The target is the plasmid stabilization system protein ParE from Duganella sp. CF402.

Target sequence: MVPSGNGAPAKLVIHWSPQAKQALSDTLLRIDQQDPRTSRLVLQRLERVLAVLAVRPELGTQVSRTGFRRFFIPKTGHYIDYRILGDEILISKWRRLTRRRKN

Starting nanobody, numbered sequentially along its chain: QVQLVESGGGLVQAGDSLRLSCAASGRTSSIYSMGWFRQAPGKERERVASILVLVGITDYADSVKGRFTISRDNAKRTLYLQMNTLKPEDTAVYYCAAEDYDGNRYWGQGTQVTVSS

Computed backbone of the complex, before any changes:
């Protein structure tokens, strides 16, 4: 029997809160109106982050509330907030950064 | 590189239900969106429903909202369309479609749905 955690990390299941799902949907709709290729890139970058967090959920920075973590999605101007709940990750926020960054 | 095979079409009476299935194979890891389209004789192909694979966000044409439900079984790589309260206006060839992150679109062969009054 191969118990979980014996050298190969188990993948956590990712869930989205209704609020975070709606926020992402609003972002994708707004971007699609300007450039549909950009909306596909946003999703691709998000997918790469989620694949990493599914096996290494501790990589996000702990934020001021106990148990919540934040991870920036490269080149999108957005971040996610999430919690680790047993074998699951709950994405609670999808938010835009309030100031521009170089690159 | 992505193959899509539809099934579940047929002849039904108005008010009946049908469930369409679409089995996806090949390089499916690059697919960001899947959906169902339909084309009635003499009409342009129109989008019926779509789903973003990563997050499960769905969208529906106004003509099918509340009657049709798109869903996906990630483990089986199968897309479904549950069609309830069917109307003669739903008569069409239904196509499964997928779009990858590069913008390439893939189509199934189509399955006929005929709704008689």
């Amino acid at each position: 029997m191969v118990p979980s955690g014996n050298g190969a990390p188990a993948k956590l299941v990712i869930h989205w809160s209704p609020q975070a799902k709606q926020a992402l949907s609003d972002t994708l709709l707004r971007i699609d109106q300007q450039d549909p290729r950009t909306s596909r890139l946003v999703l691709q970058r998000l997918e790469r982050v989620l694949a990493v967090l599914a096996v290494r959920p501790e990589l996000g920075t702990q934020v001021s509330r106990t148990g919540f973590r934040r991870f920036f999605i490269p080149k999108t101007g957005h971040y996610i907030d999430y919690r680790i709940l047993g074998d699951e990750i709950l994405i609670s926020k999808w938010r835009r950064l309030t100031r521009r960054r170089k690159n | 590189q992505v193959q899509l095979v539809e099934s579940g079409g047929g002849l039904v009476q108005a008010g009946d239900s049908l469930r369409l299935s679409c089995a996806a194979s090949g390089r499916t890891s690059s697919i960001y969106s899947m959906g169902w389209f339909r084309q009635a004789p003499g009409k342009e192909r129109e989008r019926v429903a779509s789903i973003l694979v990563l997050v499960g966000i769905t969208d529906y044409a106004d003509s099918v909202k509340g009657r049709f439900t798109i869903s996906r079984d990630n483990a089986k790589r199968t897309l479904y369309l549950q069609m309830n309260t069917l109307k003669p206006e739903d008569t069409a060839v239904y196509y499964c479609a997928a779009e990858d992150y590069d913008g390439n679109r893939y189509w199934g062969q189509g399955t006929q749905v005929t709704v008689s009054s």

Every structure here, and every judgment of how a swap affected binding, was computed rather than measured.

The first variant combined S29→V in the binder's CDR1 with Y101→L in CDR3. S29 had only grazed target E47, whereas Y101 had rested against target L43, Q44 and E47, with a hydrogen bond to E47 and a backbone hydrogen bond to R40. When it came to this pair, predicted binding got much worse. No reliable pose emerged. Losing the tyrosine's contacts was the likelier cause, though neither swap was isolated.

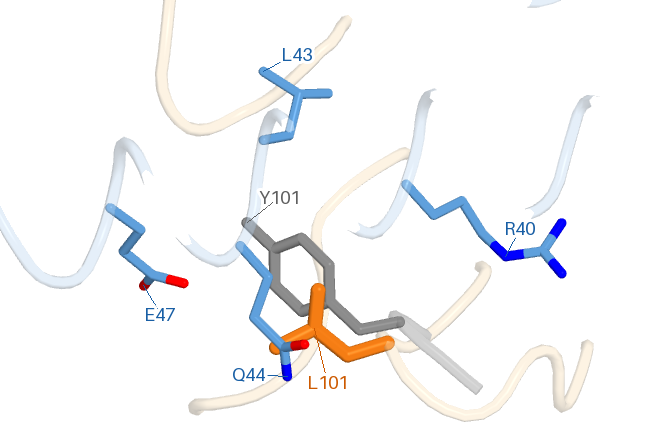
Y101→L on the earlier pose, with the old side chain gray, the new one orange, and target R40, L43, Q44 and E47 blue. Only one of the repeated predictions is pictured each time, with dashes for its possible hydrogen bonds; a bond that most other predictions lack is treated as absent in the text.

I57→V shortened a CDR2 side chain that had lain against the target's helical K21, L24 and S25. This variant's predicted affinity sank below that of the incumbent, the best design so far. Its placement was uncertain, but isoleucine's extra carbon may have been needed for a snug fit.

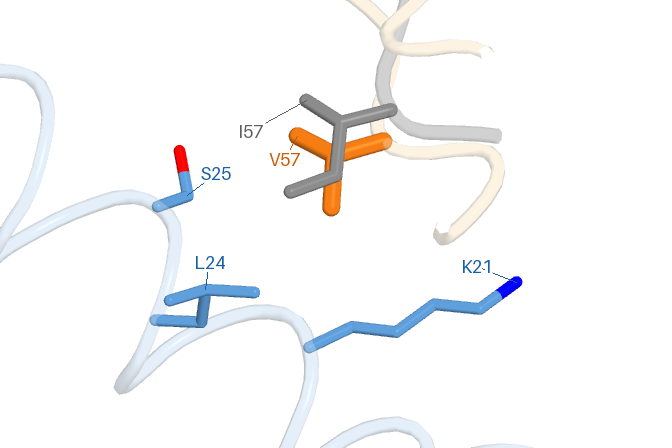
I57→V beside target K21, L24 and S25.

V55→M changed a CDR2 residue that had touched target W16 and L24, while Y101→D replaced the ring lying along target L43, Q44 and E47. The computed verdict was greatly reduced binding. The binder had no dependable pose. Aspartate probably sat poorly near the acidic target E47, although the longer methionine could also have contributed.

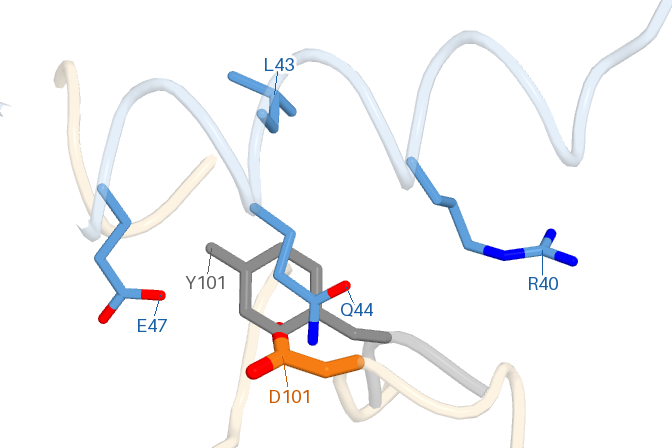
Y101→D on the earlier pose, with target R40, L43, Q44 and E47.

Y101→F removed only the hydroxyl from the residue that had hydrogen-bonded to target E47. With this swap, binding dropped steeply, per the model. The complex could not be modelled with confidence. A ring alone apparently did not suffice, which suggested that the hydroxyl's hydrogen bonding mattered.

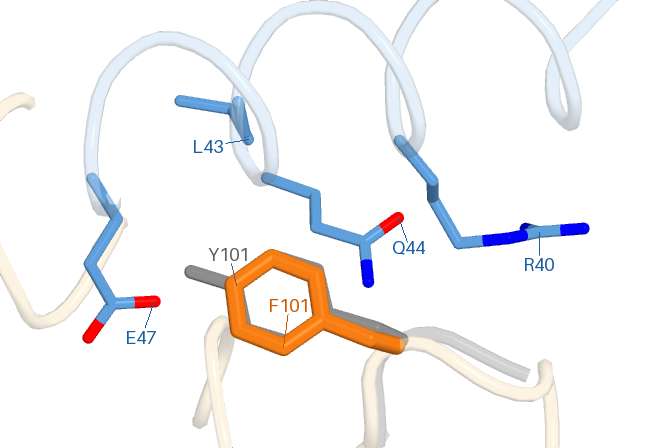
Y101→F among target R40, L43, Q44 and E47.

Y101→K put a flexible, positive side chain where tyrosine had met target R40, L43, Q44 and E47. Here, predicted binding got far worse. No trustworthy arrangement was found. Lysine can pair with glutamate, but that possibility seemingly could not replace a rigid ring with a polar tip.

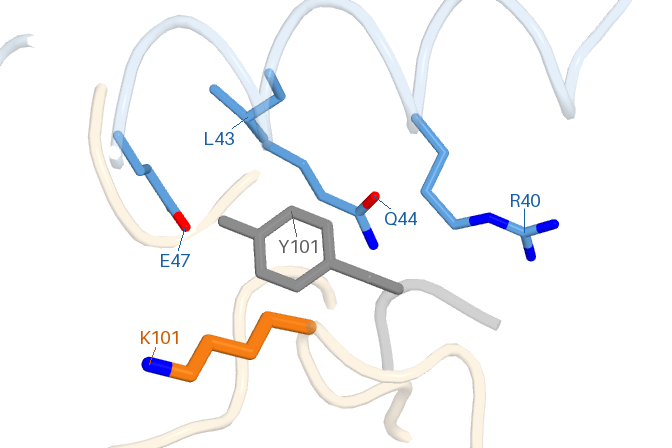
Y101→K with target R40, L43, Q44 and E47.

L54→I moved the branch point of a CDR2 side chain that had leaned on the target's helical L46, E47 and L50. The variant's predicted affinity rose far above the incumbent's, and it became the new incumbent. I54 kept target L46 and E47 and traded L50 for L43. Since these isomers are similarly hydrophobic, the gain probably came from shape.

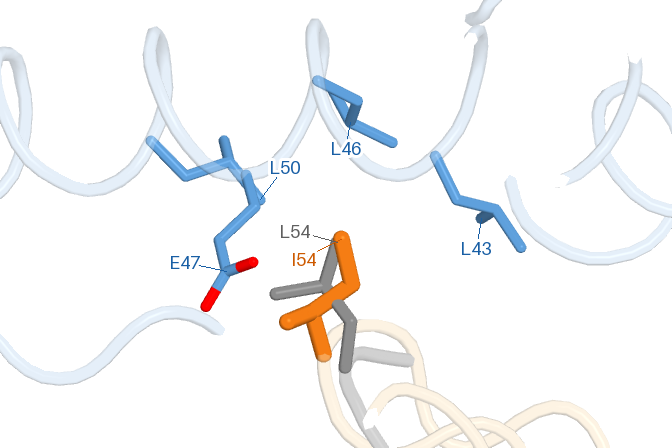
L54→I against target L43, L46, E47 and L50.

Y101→V, on the I54 background, replaced the ring that now contacted target R40, L43, Q44 and E47. The verdict was sharply reduced binding in the prediction. No convincing pose remained. Valine presumably lacked both the reach and the hydrogen-bonding group that this site favored.

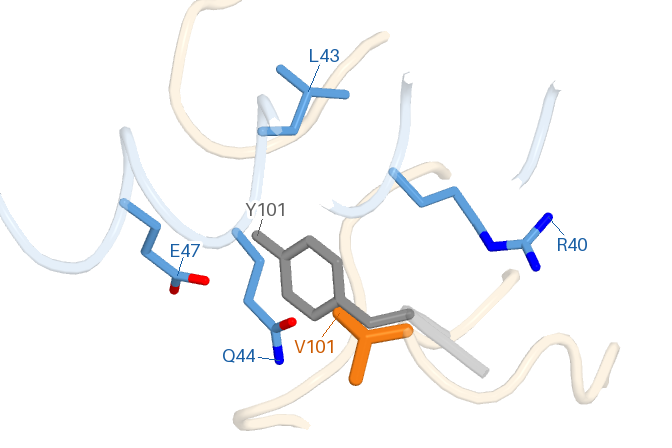
Y101→V on the earlier pose, near target R40, L43, Q44 and E47.

Y32→F took the hydroxyl off a CDR1 ring that had sat against target R40 and L43. Once it was tried, modelled binding fell a long way. F32 still touched the same residues, so the contacts did not explain the loss.

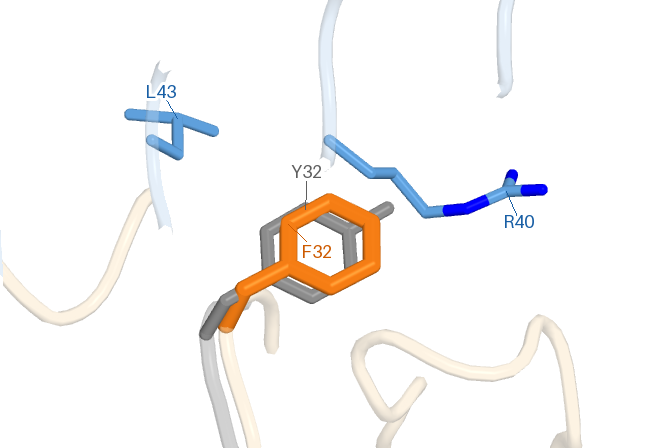
Y32→F next to target R40 and L43.

D100→Q neutralized a CDR3 residue that had only brushed target R40. For this swap, predicted binding stayed about where it was, and the incumbent was kept. Q100 remained marginal, while binder E99 lost its salt bridge to target R40. Neither that bridge nor the charge at binder position 100 therefore seemed decisive.

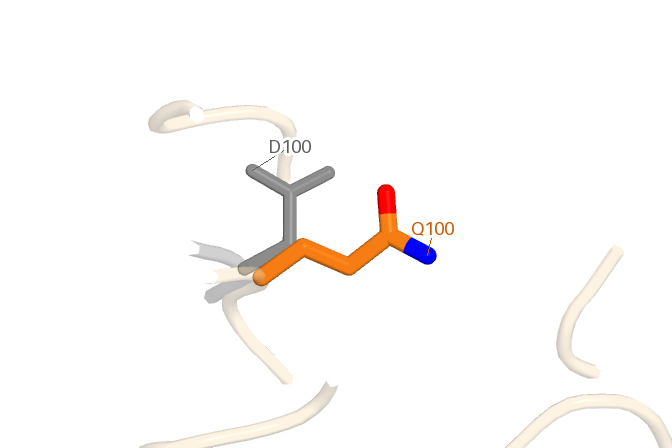
D100→Q, with no target residue near enough to be drawn.

I57→W introduced a bulky indole where isoleucine had met target K21, L24 and S25. The variant's expected affinity sank far below the incumbent's. The binder could not be placed reliably. Together with the valine result, this suggested a site suited to an intermediate size.

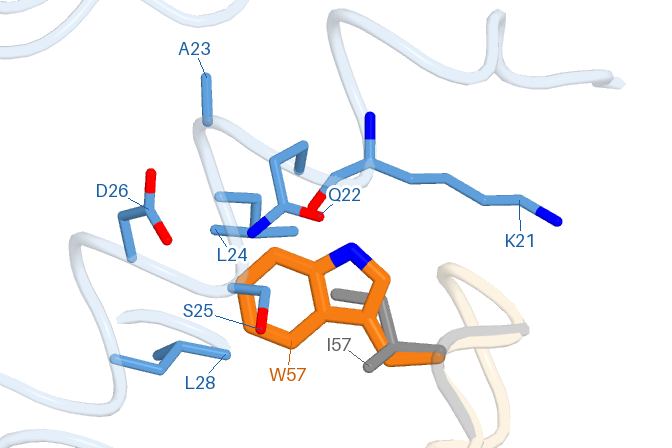
I57→W on the earlier pose, with target K21, L24, S25, L28 and their neighbors.

Y101→R and D102→S changed adjacent CDR3 residues. The tyrosine had stretched along the target helix from R40 to E47, and the aspartate had just reached R40. The computed verdict was much weaker binding. No pose was well supported. The result fitted a need for tyrosine, although the serine's share could not be separated.

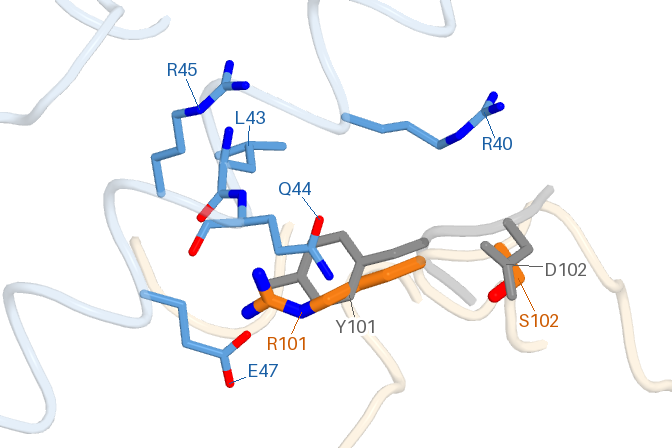
Y101→R and D102→S on the earlier pose, with target R40, L43, Q44, R45 and E47.

S30→G in CDR1 and V53→K in CDR2 altered residues that had made no consistent contact with the target. With both in place, binding rose, per the model, and both were carried forward. G30 still made no stable contact, while K53 skimmed target E47. Charge attraction or altered loop flexibility might have helped, but neither swap could be credited alone.

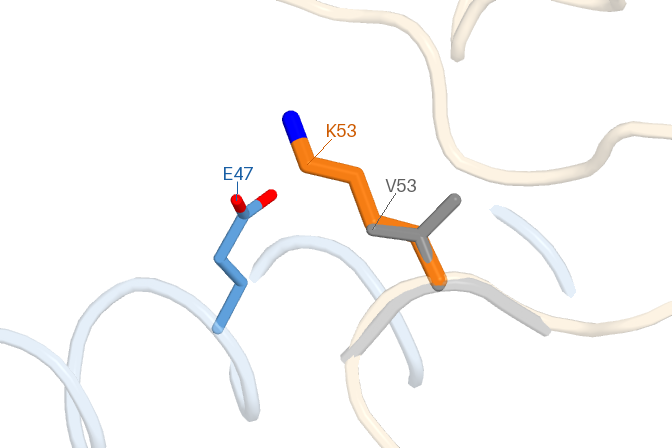
V53→K near target E47.

L52→I reshaped a CDR2 side chain that had pressed on target L43. In this case predicted binding got better, and the variant became the incumbent. I52 retained target L43, and binder I54 regained target L50. The new branching probably let the neighboring hydrophobic residues settle more closely.

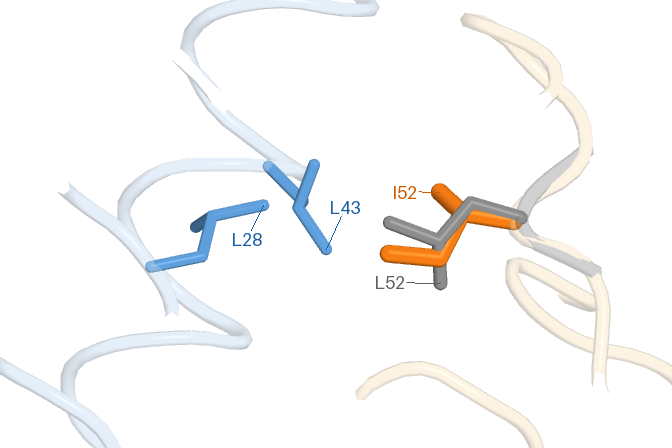
L52→I beside target L28 and L43.

G103→W added a large side chain at a CDR3 position that had scarcely met target R40. The variant's computed affinity sank far below the incumbent's. W103 lay against target P36, R37 and R40, and binder D100 gained a backbone hydrogen bond to R40. However, binder Y101 lost its backbone bond to target R40 and its packing against E47, and binder I54 lost target L50. The added contacts apparently displaced more valuable ones.

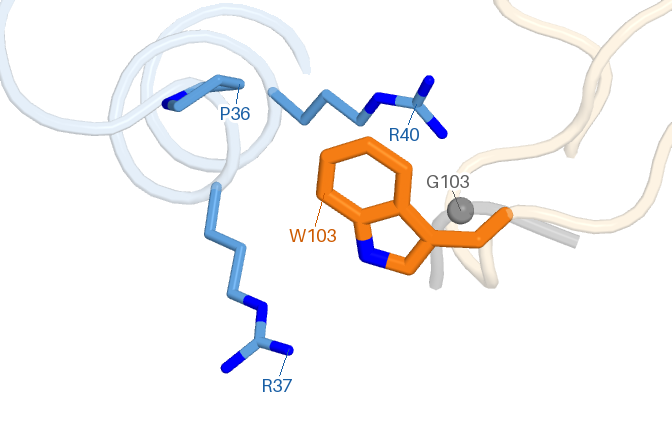
G103→W with target P36, R37 and R40.

Y32→R and V55→I changed binder residues that had touched target R40 and L43, and target W16 and L24, respectively. The verdict was a large predicted loss of binding. Both positions kept their partners and I55 added target K21, but binder I57 lost target L24 and binder E99 lost its salt bridge. Repulsion between binder R32 and target R40, or crowding by the isoleucine, could have been responsible.

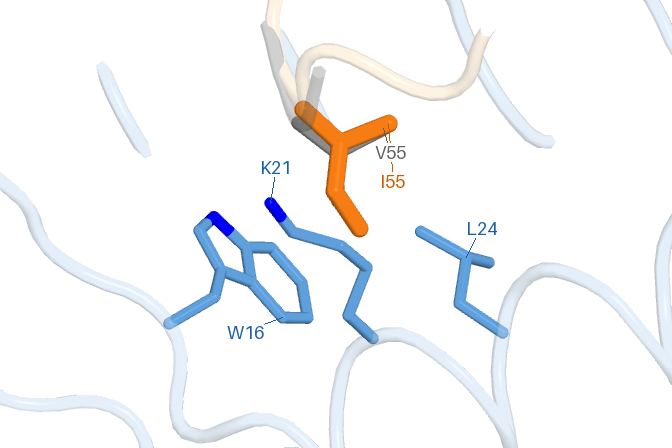
V55→I among target W16, K21 and L24.

D100→E lengthened a residue at the fringe of target R40, while Y101→H shrank the ring that had covered target R40, L43, Q44 and E47. When these were tried, modelled binding dropped heavily. E100 stayed peripheral. H101 preserved the hydrogen bonds but packed only against target Q44, and binder I54 lost target L50. Hydrogen bonding without broad packing seemed insufficient, though the histidine was not tested alone.

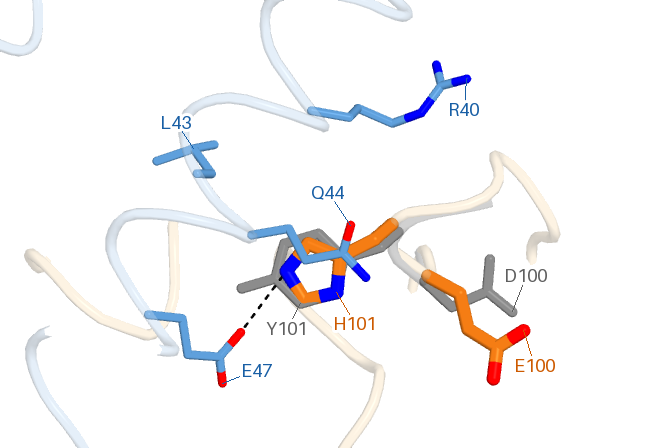
Y101→H and D100→E with target R40, L43, Q44 and E47.

V55→P and G56→E changed CDR2 where valine had rested on target W16 and L24 and glycine had grazed target K21. As for this pair, predicted binding got worse. Both new residues kept those contacts, but binder I54 lost target L46 and L50, and binder I57 lost target L24. Adding proline and removing glycine both restrict a backbone, so either may have distorted the loop.

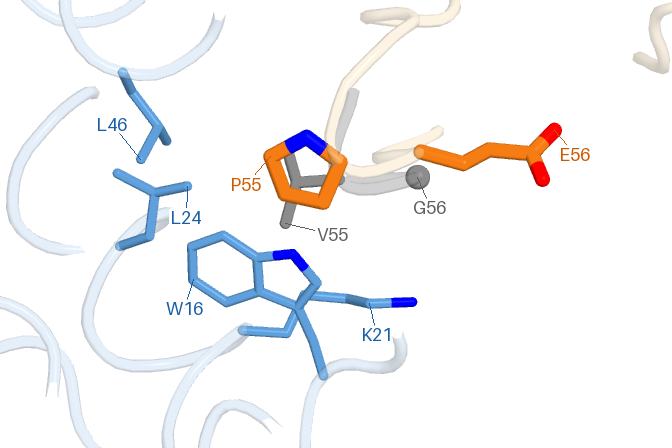
V55→P and G56→E near target W16, K21, L24 and L46.

The best design overall carried S30→G, L52→I, V53→K and L54→I. It was predicted to bind far better than the start, with a confidently modelled interface.

Final sequence: QVQLVESGGGLVQAGDSLRLSCAASGRTSGIYSMGWFRQAPGKERERVASIIKIVGITDYADSVKGRFTISRDNAKRTLYLQMNTLKPEDTAVYYCAAEDYDGNRYWGQGTQVTVSS

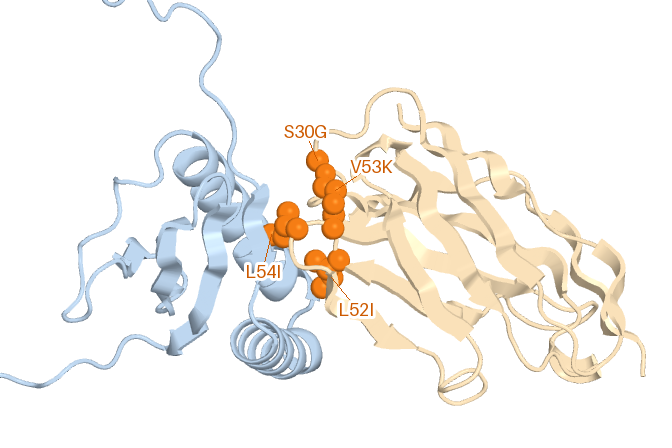
The final complex, with the target pale blue, the binder pale orange and the side chains that differ from the start as orange spheres.

Against this target, the predictions favored a closely fitted aliphatic CDR2. Isoleucine outdid leucine at binder position 52, against target L43, and at position 54, where it finally met target L43, L46, E47 and L50 and made a backbone hydrogen bond to the target's strand residue W16. Binder V55 covered target W16 and L24, and binder I57 suited target K21, L24 and S25 better than valine or tryptophan did. At the binder's periphery, G30 and K53 were favored as a pair.

The predictions also favored tyrosine at binder position 32, against target R40 and L43, and at position 101, where both broad packing and a hydrogen bond to target E47 seemed necessary. Binder E99 formed a salt bridge with target R40 but appeared less critical. The changes to avoid were replacing either tyrosine, even with phenylalanine, resizing binder I57, putting proline and glutamate together at positions 55 and 56, and adding tryptophan's bulk at position 103.